Designing a minibinder against a Meloidogyne FH2 domain-containing protein

The target, possibly a single domain of this nematode protein, had the sequence: MSFEDEQLSNQLEGWNALPAETLSKIKVIKSDAALLPTQKQELINALIDGLPDKAIDMIPDPPEFNKIPKELKECFKQIFRRKEKFSFKCMKADEMIYTLPDDQKAIFTAFKNSIIVFMGYT

The starting design, a helical minibinder of 94 residues, had the sequence: MSEIAKILIEQGLWEGAQRLIEKVETSLKSAREKLRIIIEILSDFIELLKEELKDPNLSEEKRRRAHENLRNAEDDRYEHAKFLKDRYGEEVPQ

The site was a largely helical surface of the target. Binder helix 2 ran from the target's Leu36 and Pro37 toward Asn113, Ile116 and Tyr121, and the following loop and helix 3 met the target's Tyr98, Met91 and Asp94. Binder helix 4 stretched from the target's Thr38 and Gln39 past Lys85 and Phe88 to Glu95. All structures and binding effects described here were computed, not measured. Each mutant was made from the running best, initially the starting design, and compared with it.

The first mutant, p.Tyr88Glu, ranked far lower. Binder Tyr88, on helix 4, had made a hydrogen bond to the target's Glu95, and with glutamate there the model could not place the binder reliably. A tyrosine hydroxyl can donate a hydrogen bond to a carboxylate, whereas a second carboxylate would probably repel it.

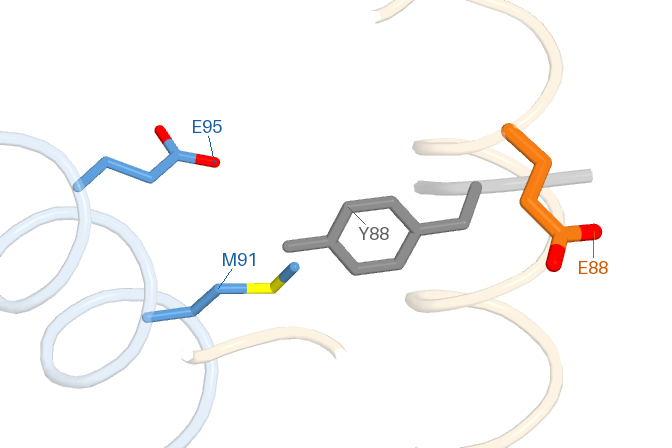
The p.Tyr88Glu swap near target Met91 and Glu95, with the old side chain in gray, the new one in orange and target residues in blue. Throughout, dashed lines are the polar contacts of just the one model drawn; the text counts only contacts that most of the models share.

With p.Trp14Asp, the design was much less likely to bind, by the model. Trp14, on binder helix 2, had rested against the target's Ala33, Ala34, Leu35 and Leu36, and the mutant gave no dependable complex. This patch is nonpolar, so a charged group that must shed water to approach it was plausibly a poor match.

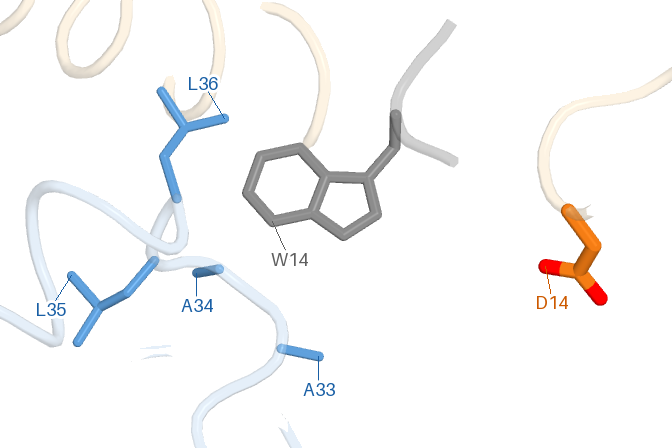
The p.Trp14Asp swap, overlaid on the earlier design's pose, near target Ala33, Ala34, Leu35 and Leu36.

The swap p.Ser27Leu ranked far lower. Ser27, in the binder loop after helix 2, had no lasting contact with the target, yet leucine left the binding arrangement uncertain. Contacts did not explain this, though leucine may have disturbed a loop whose other residues reached the target's Tyr98 and Thr109.

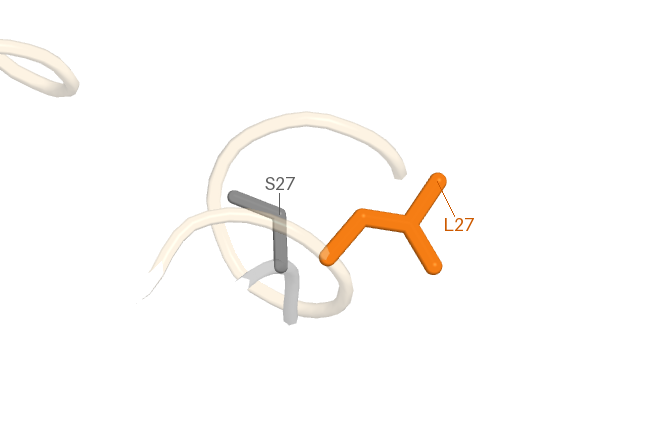
The p.Ser27Leu swap, overlaid on the earlier design's pose, with no target residue near enough to draw.

For p.Arg65Phe, the ranking stayed about level. Arg65, on binder helix 4, had only grazed the target's Ala33. Phenylalanine lay against that alanine, and binder Phe45 gained contact with target Leu36, but the added nonpolar contact brought no clear benefit. The swap was not kept.

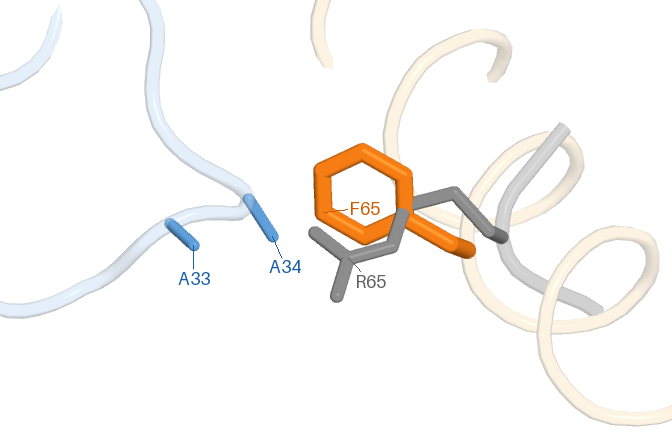
The p.Arg65Phe swap beside target Ala33 and Ala34.

The mutant p.Asp75Glu was about as likely to bind as the running best, by the model. Asp75, also on helix 4, had brushed the target's Gln39, and the longer glutamate found no regular partner. With the charge unchanged and little contact at stake, there was presumably little to gain or lose. The starting design remained the running best.

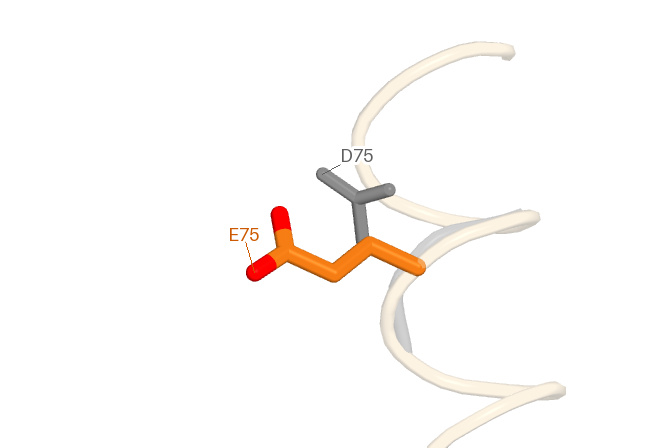
The p.Asp75Glu swap, with the old binder overlaid on the new pose and no target residue near enough to draw.

One residue along, p.Asp76Gln ranked far lower. Binder Asp76 had sat against the target's Leu36 and Gln39 and hydrogen-bonded to Thr38. With glutamine, the model settled on no trustworthy placement. Glutamine is both longer and uncharged, and either difference could have spoiled a close polar fit.

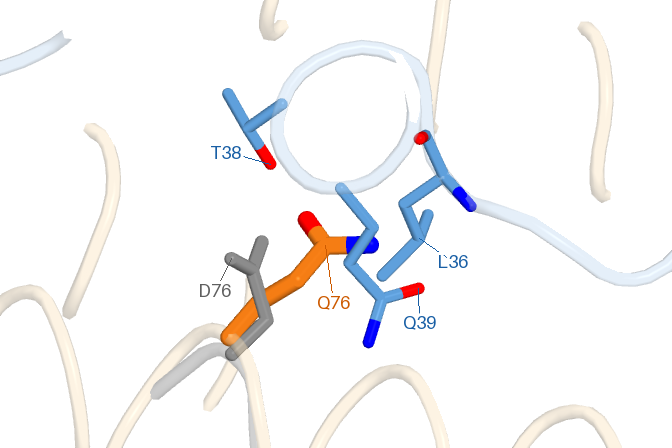
The p.Asp76Gln swap, overlaid on the earlier design's pose, near target Leu36, Thr38 and Gln39.

The swap p.Glu25Met made the design more likely to bind, by the model. Glu25, on binder helix 2, had hydrogen-bonded to the target's Gln41 and Tyr121 and touched Ile116. Methionine gave up those side-chain bonds, kept a backbone hydrogen bond to target Lys112, and nestled against Ser87, Cys90 and Ile116. A flexible nonpolar chain probably suited this partly greasy spot better than a carboxylate did.

Other contacts shifted too. Binder Gln18, Thr26 and Phe45 gained contact with target Tyr121, Ile116 and Leu36, respectively, while binder Leu28 left target Thr109. This mutant became the running best.

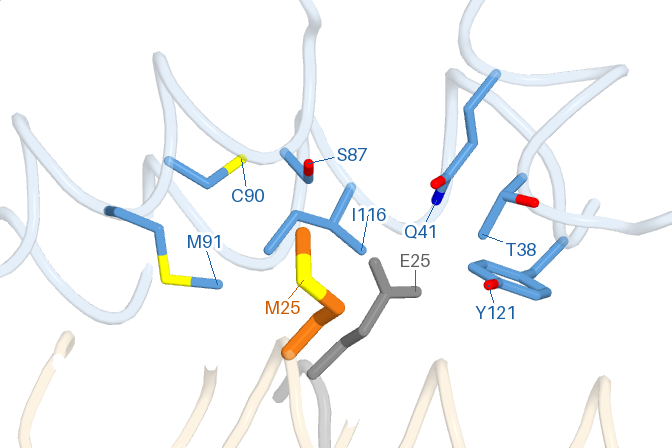
The p.Glu25Met swap among target residues including Gln41, Ser87, Cys90, Ile116 and Tyr121.

The mutant p.Leu35Ala ranked far lower. The binder's Leu35, on helix 3, had pressed against the target's Met91, which alanine could scarcely reach. Binder Lys34 also lost contact with Met91, and binder Met25 with target Ser87. New contacts elsewhere, including binder His80 against Met91, did not compensate. Leucine's bulk likely covered the methionine and helped hold its own neighbours in place.

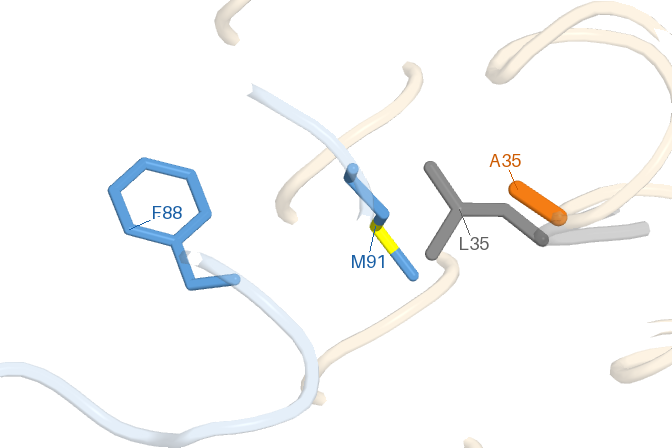
The p.Leu35Ala swap beside target Phe88 and Met91.

Combining p.Arg65Gly + p.Asn69His + p.His80Ile left the design far less likely to bind, by the model. All three sites were on binder helix 4. In the running best, Arg65 lay against target Ala34, Asn69 skimmed Ala34 and Leu36, and His80 touched Lys85 and Phe88 while hydrogen-bonding to Ser87. The mutant could not be positioned with any certainty. Glycine tends to weaken helices and isoleucine has no side-chain hydrogen-bonding group, but the blame could not be assigned to one swap.

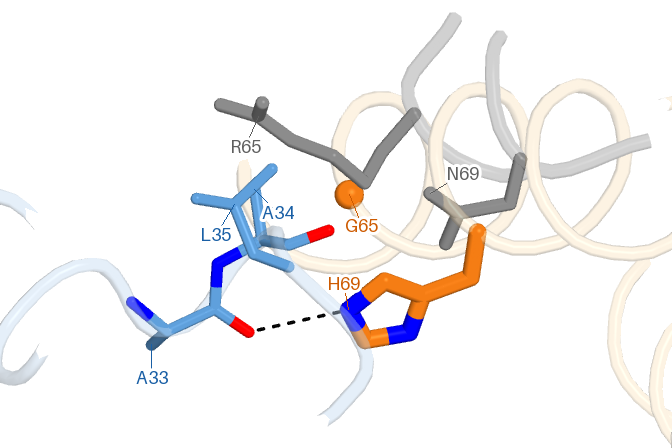
The p.Arg65Gly and p.Asn69His swaps near target Ala33, Ala34 and Leu35.

With p.Glu22Phe, the design ranked higher. Glu22, on binder helix 2, had leaned on the target's Tyr121. Phenylalanine kept that contact and extended it to Ile116 and Val117, although binder Arg65 lost touch with target Ala34. An aromatic ring can cover such a hydrophobic patch without the cost of burying a charge, which likely explained the gain. The running best now carried both Phe22 and Met25.

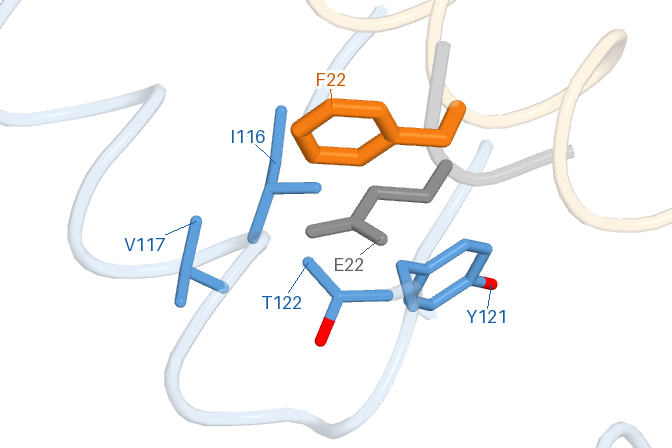
The p.Glu22Phe swap beside target Ile116, Val117, Tyr121 and Thr122.

The swap p.Glu68Ala left the ranking essentially unchanged. Glu68, on binder helix 4, was by then only marginally in contact with the target's Gln39, and alanine made no persistent contact. A backbone hydrogen bond appeared between binder Thr26 and target Asn113. The glutamate seemed dispensable, but the swap was not carried forward.

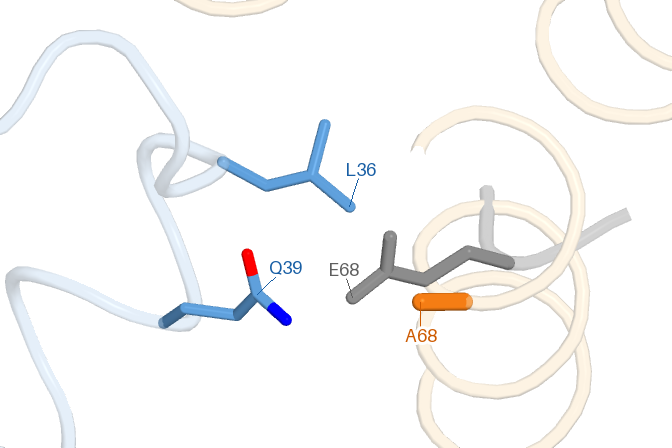
The p.Glu68Ala swap near target Leu36 and Gln39.

The mutant p.Gln18Glu + p.Lys29Leu + p.Asp76Glu was less likely to bind, by the model. Binder residue 18, on helix 2, touched target Pro37 both before and after, and loop residue 29 had no stable partner in either form. Asp76 by now formed a salt bridge with target Lys85. Glu76 kept it but came close to the target's negatively charged Glu42, and binder His80 lost contact with Lys85. Repulsion from the longer acid was a plausible cause, though the swaps were not separated.

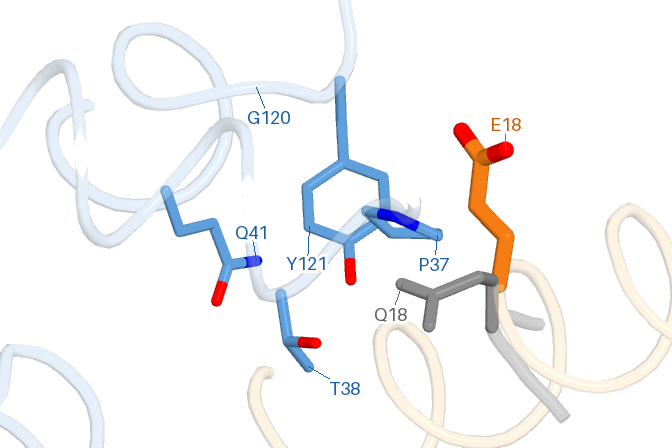
The p.Gln18Glu swap near target Pro37, Thr38, Gln41, Gly120 and Tyr121.

On its own, p.Asp76Trp ranked lower. Tryptophan lay against the target's Thr38 and Ser87 but gave up the salt bridge to Lys85, and binder His80 again lost contact with that lysine. Glutamine, glutamate and tryptophan had now each appeared at this position in a lower-ranked mutant. That suggested a preference for a side chain both short and acidic.

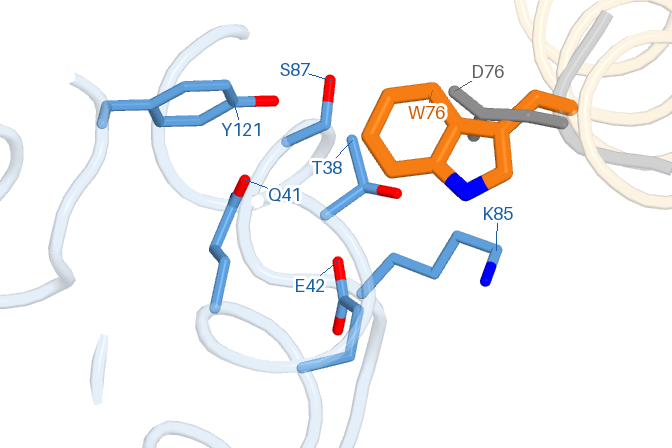
The p.Asp76Trp swap among target residues including Thr38, Glu42, Lys85 and Ser87.

By the model, p.His80Lys was less likely to bind. Binder His80 had fitted against the target's Lys85, Ser87 and Phe88, with a hydrogen bond to Ser87, whereas lysine made only a glancing contact with the serine. The bridge from binder Asp76 to target Lys85 also broke, and binder Met25 left target Cys90, despite some gains around the binder loop. A compact polar ring probably suited this spot better than a long positive chain next to the target's own lysine.

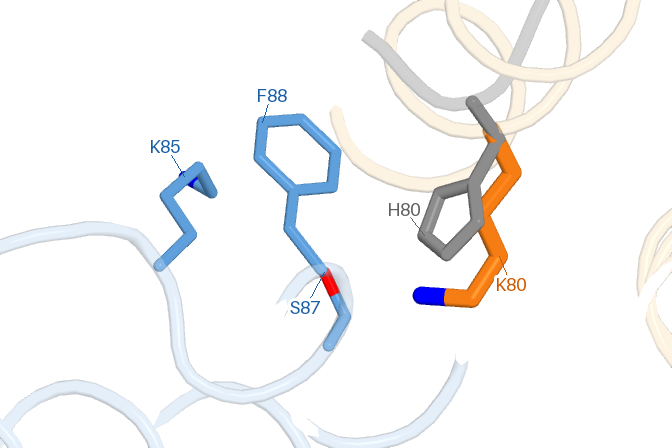
The p.His80Lys swap beside target Lys85, Ser87 and Phe88.

The mutant p.Gln11Glu + p.Trp14Ala + p.Gln18Glu ranked higher. Binder residue 11, on helix 1, had no sustained target contact before or after. Trp14 had covered target Leu36 and Pro37, and alanine kept only Leu36. Where Gln18 had touched Pro37, Glu18 lay along Leu36, Pro37 and Thr38 and hydrogen-bonded to both the backbone and the side chain of Thr38. Binder Thr26 gained a backbone hydrogen bond to target Asn113, while binder His80 left target Lys85. All three swaps entered the running best.

Glu18 had not made those bonds in the earlier mutant that retained Trp14, so removing the large ring may have given it room, although no swap here was tested alone. Alanine's acceptability at position 14 also suggested that aspartate's charge, more than its small size, had been the earlier problem.

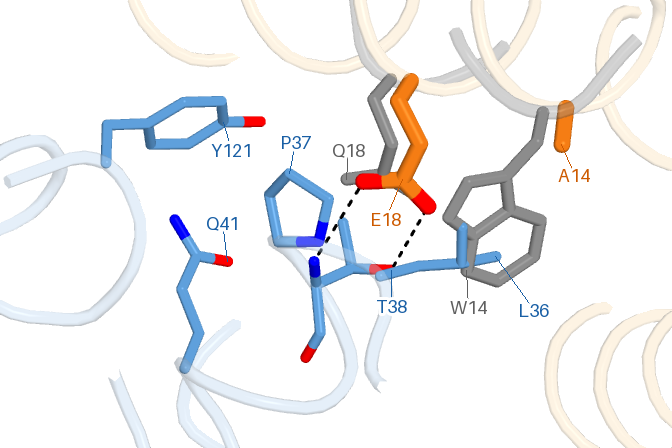
The p.Trp14Ala and p.Gln18Glu swaps near target Leu36, Pro37, Thr38, Gln41 and Tyr121.

The swap p.Glu18Leu ranked far lower. Leucine touched only the target's Pro37 and could not hydrogen-bond to Thr38. Binder Ala14 lost target Leu36 and binder Thr26 lost its backbone bond to target Asn113, while binder Met25 and His80 regained contacts. Thr38 sits near the start of a target helix, where exposed backbone NH groups welcome a carboxylate. This single swap supported the inference that Glu18 served as a polar anchor.

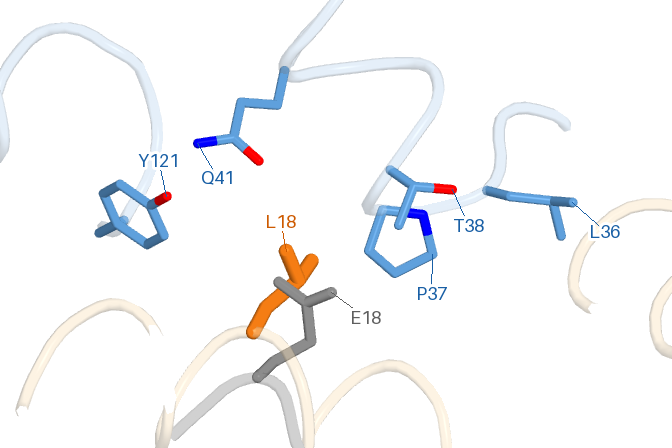
The p.Glu18Leu swap near target Leu36, Pro37, Thr38, Gln41 and Tyr121.

With p.Glu18Lys + p.Leu28Ala + p.Ala31Leu, the design was much less likely to bind, by the model. In the running best, Glu18 bonded to target Thr38, loop residue Leu28 rested on target Thr109, and Ala31 of helix 3 sat against target Met91. No reliable complex emerged for the mutant. Reversing the charge at 18, trimming 28 and crowding 31 could each have contributed.

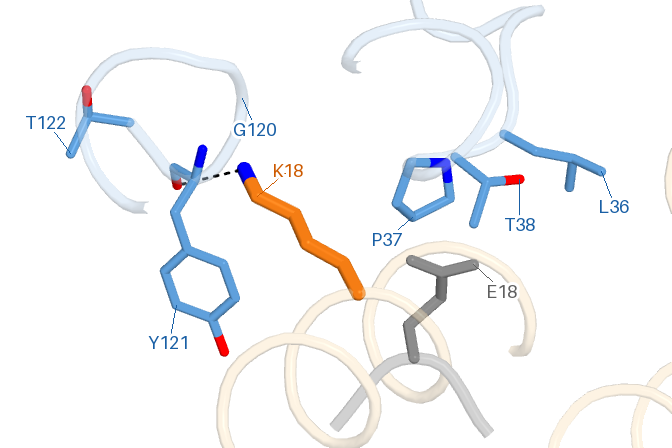
The p.Glu18Lys swap near target residues including Leu36, Pro37, Thr38 and Tyr121.

The best design overall carried p.Gln11Glu + p.Trp14Ala + p.Gln18Glu + p.Glu22Phe + p.Glu25Met. It ranked far higher than the starting design, and its interface was predicted with confidence.

Its sequence was: MSEIAKILIEEGLAEGAERLIFKVMTSLKSAREKLRIIIEILSDFIELLKEELKDPNLSEEKRRRAHENLRNAEDDRYEHAKFLKDRYGEEVPQ

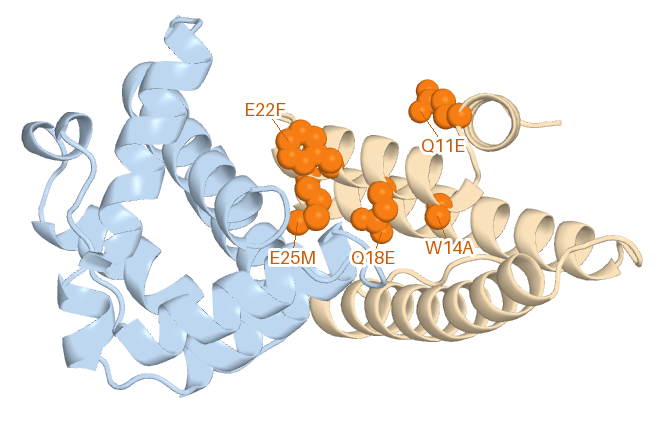
The whole final complex, with the target in pale blue, the binder in pale orange and the side chains that differ from the start as orange spheres.

Taken together, the predictions favored nonpolar side chains on binder helix 2 where it crossed the target's hydrophobic surface: an aromatic ring at 22 over Ile116, Val117 and Tyr121, and methionine at 25 against Cys90. Beside them they favored glutamate at 18, bonded to target Thr38, in the company of a small alanine at 14. On helix 3 they favored leucine's bulk at 35 against target Met91. On helix 4 they favored a short acid at 76 for target Lys85, histidine at 80 for target Ser87 and Phe88, and a hydrogen-bond donor such as tyrosine at 88 for target Glu95.

Single swaps at binder positions 65, 68 and 75 made little predicted difference. The predictions argued against an acid at 14 or 88, leucine at 18 or 27, a shortened side chain at 35, a longer one at 76, and lysine at 80.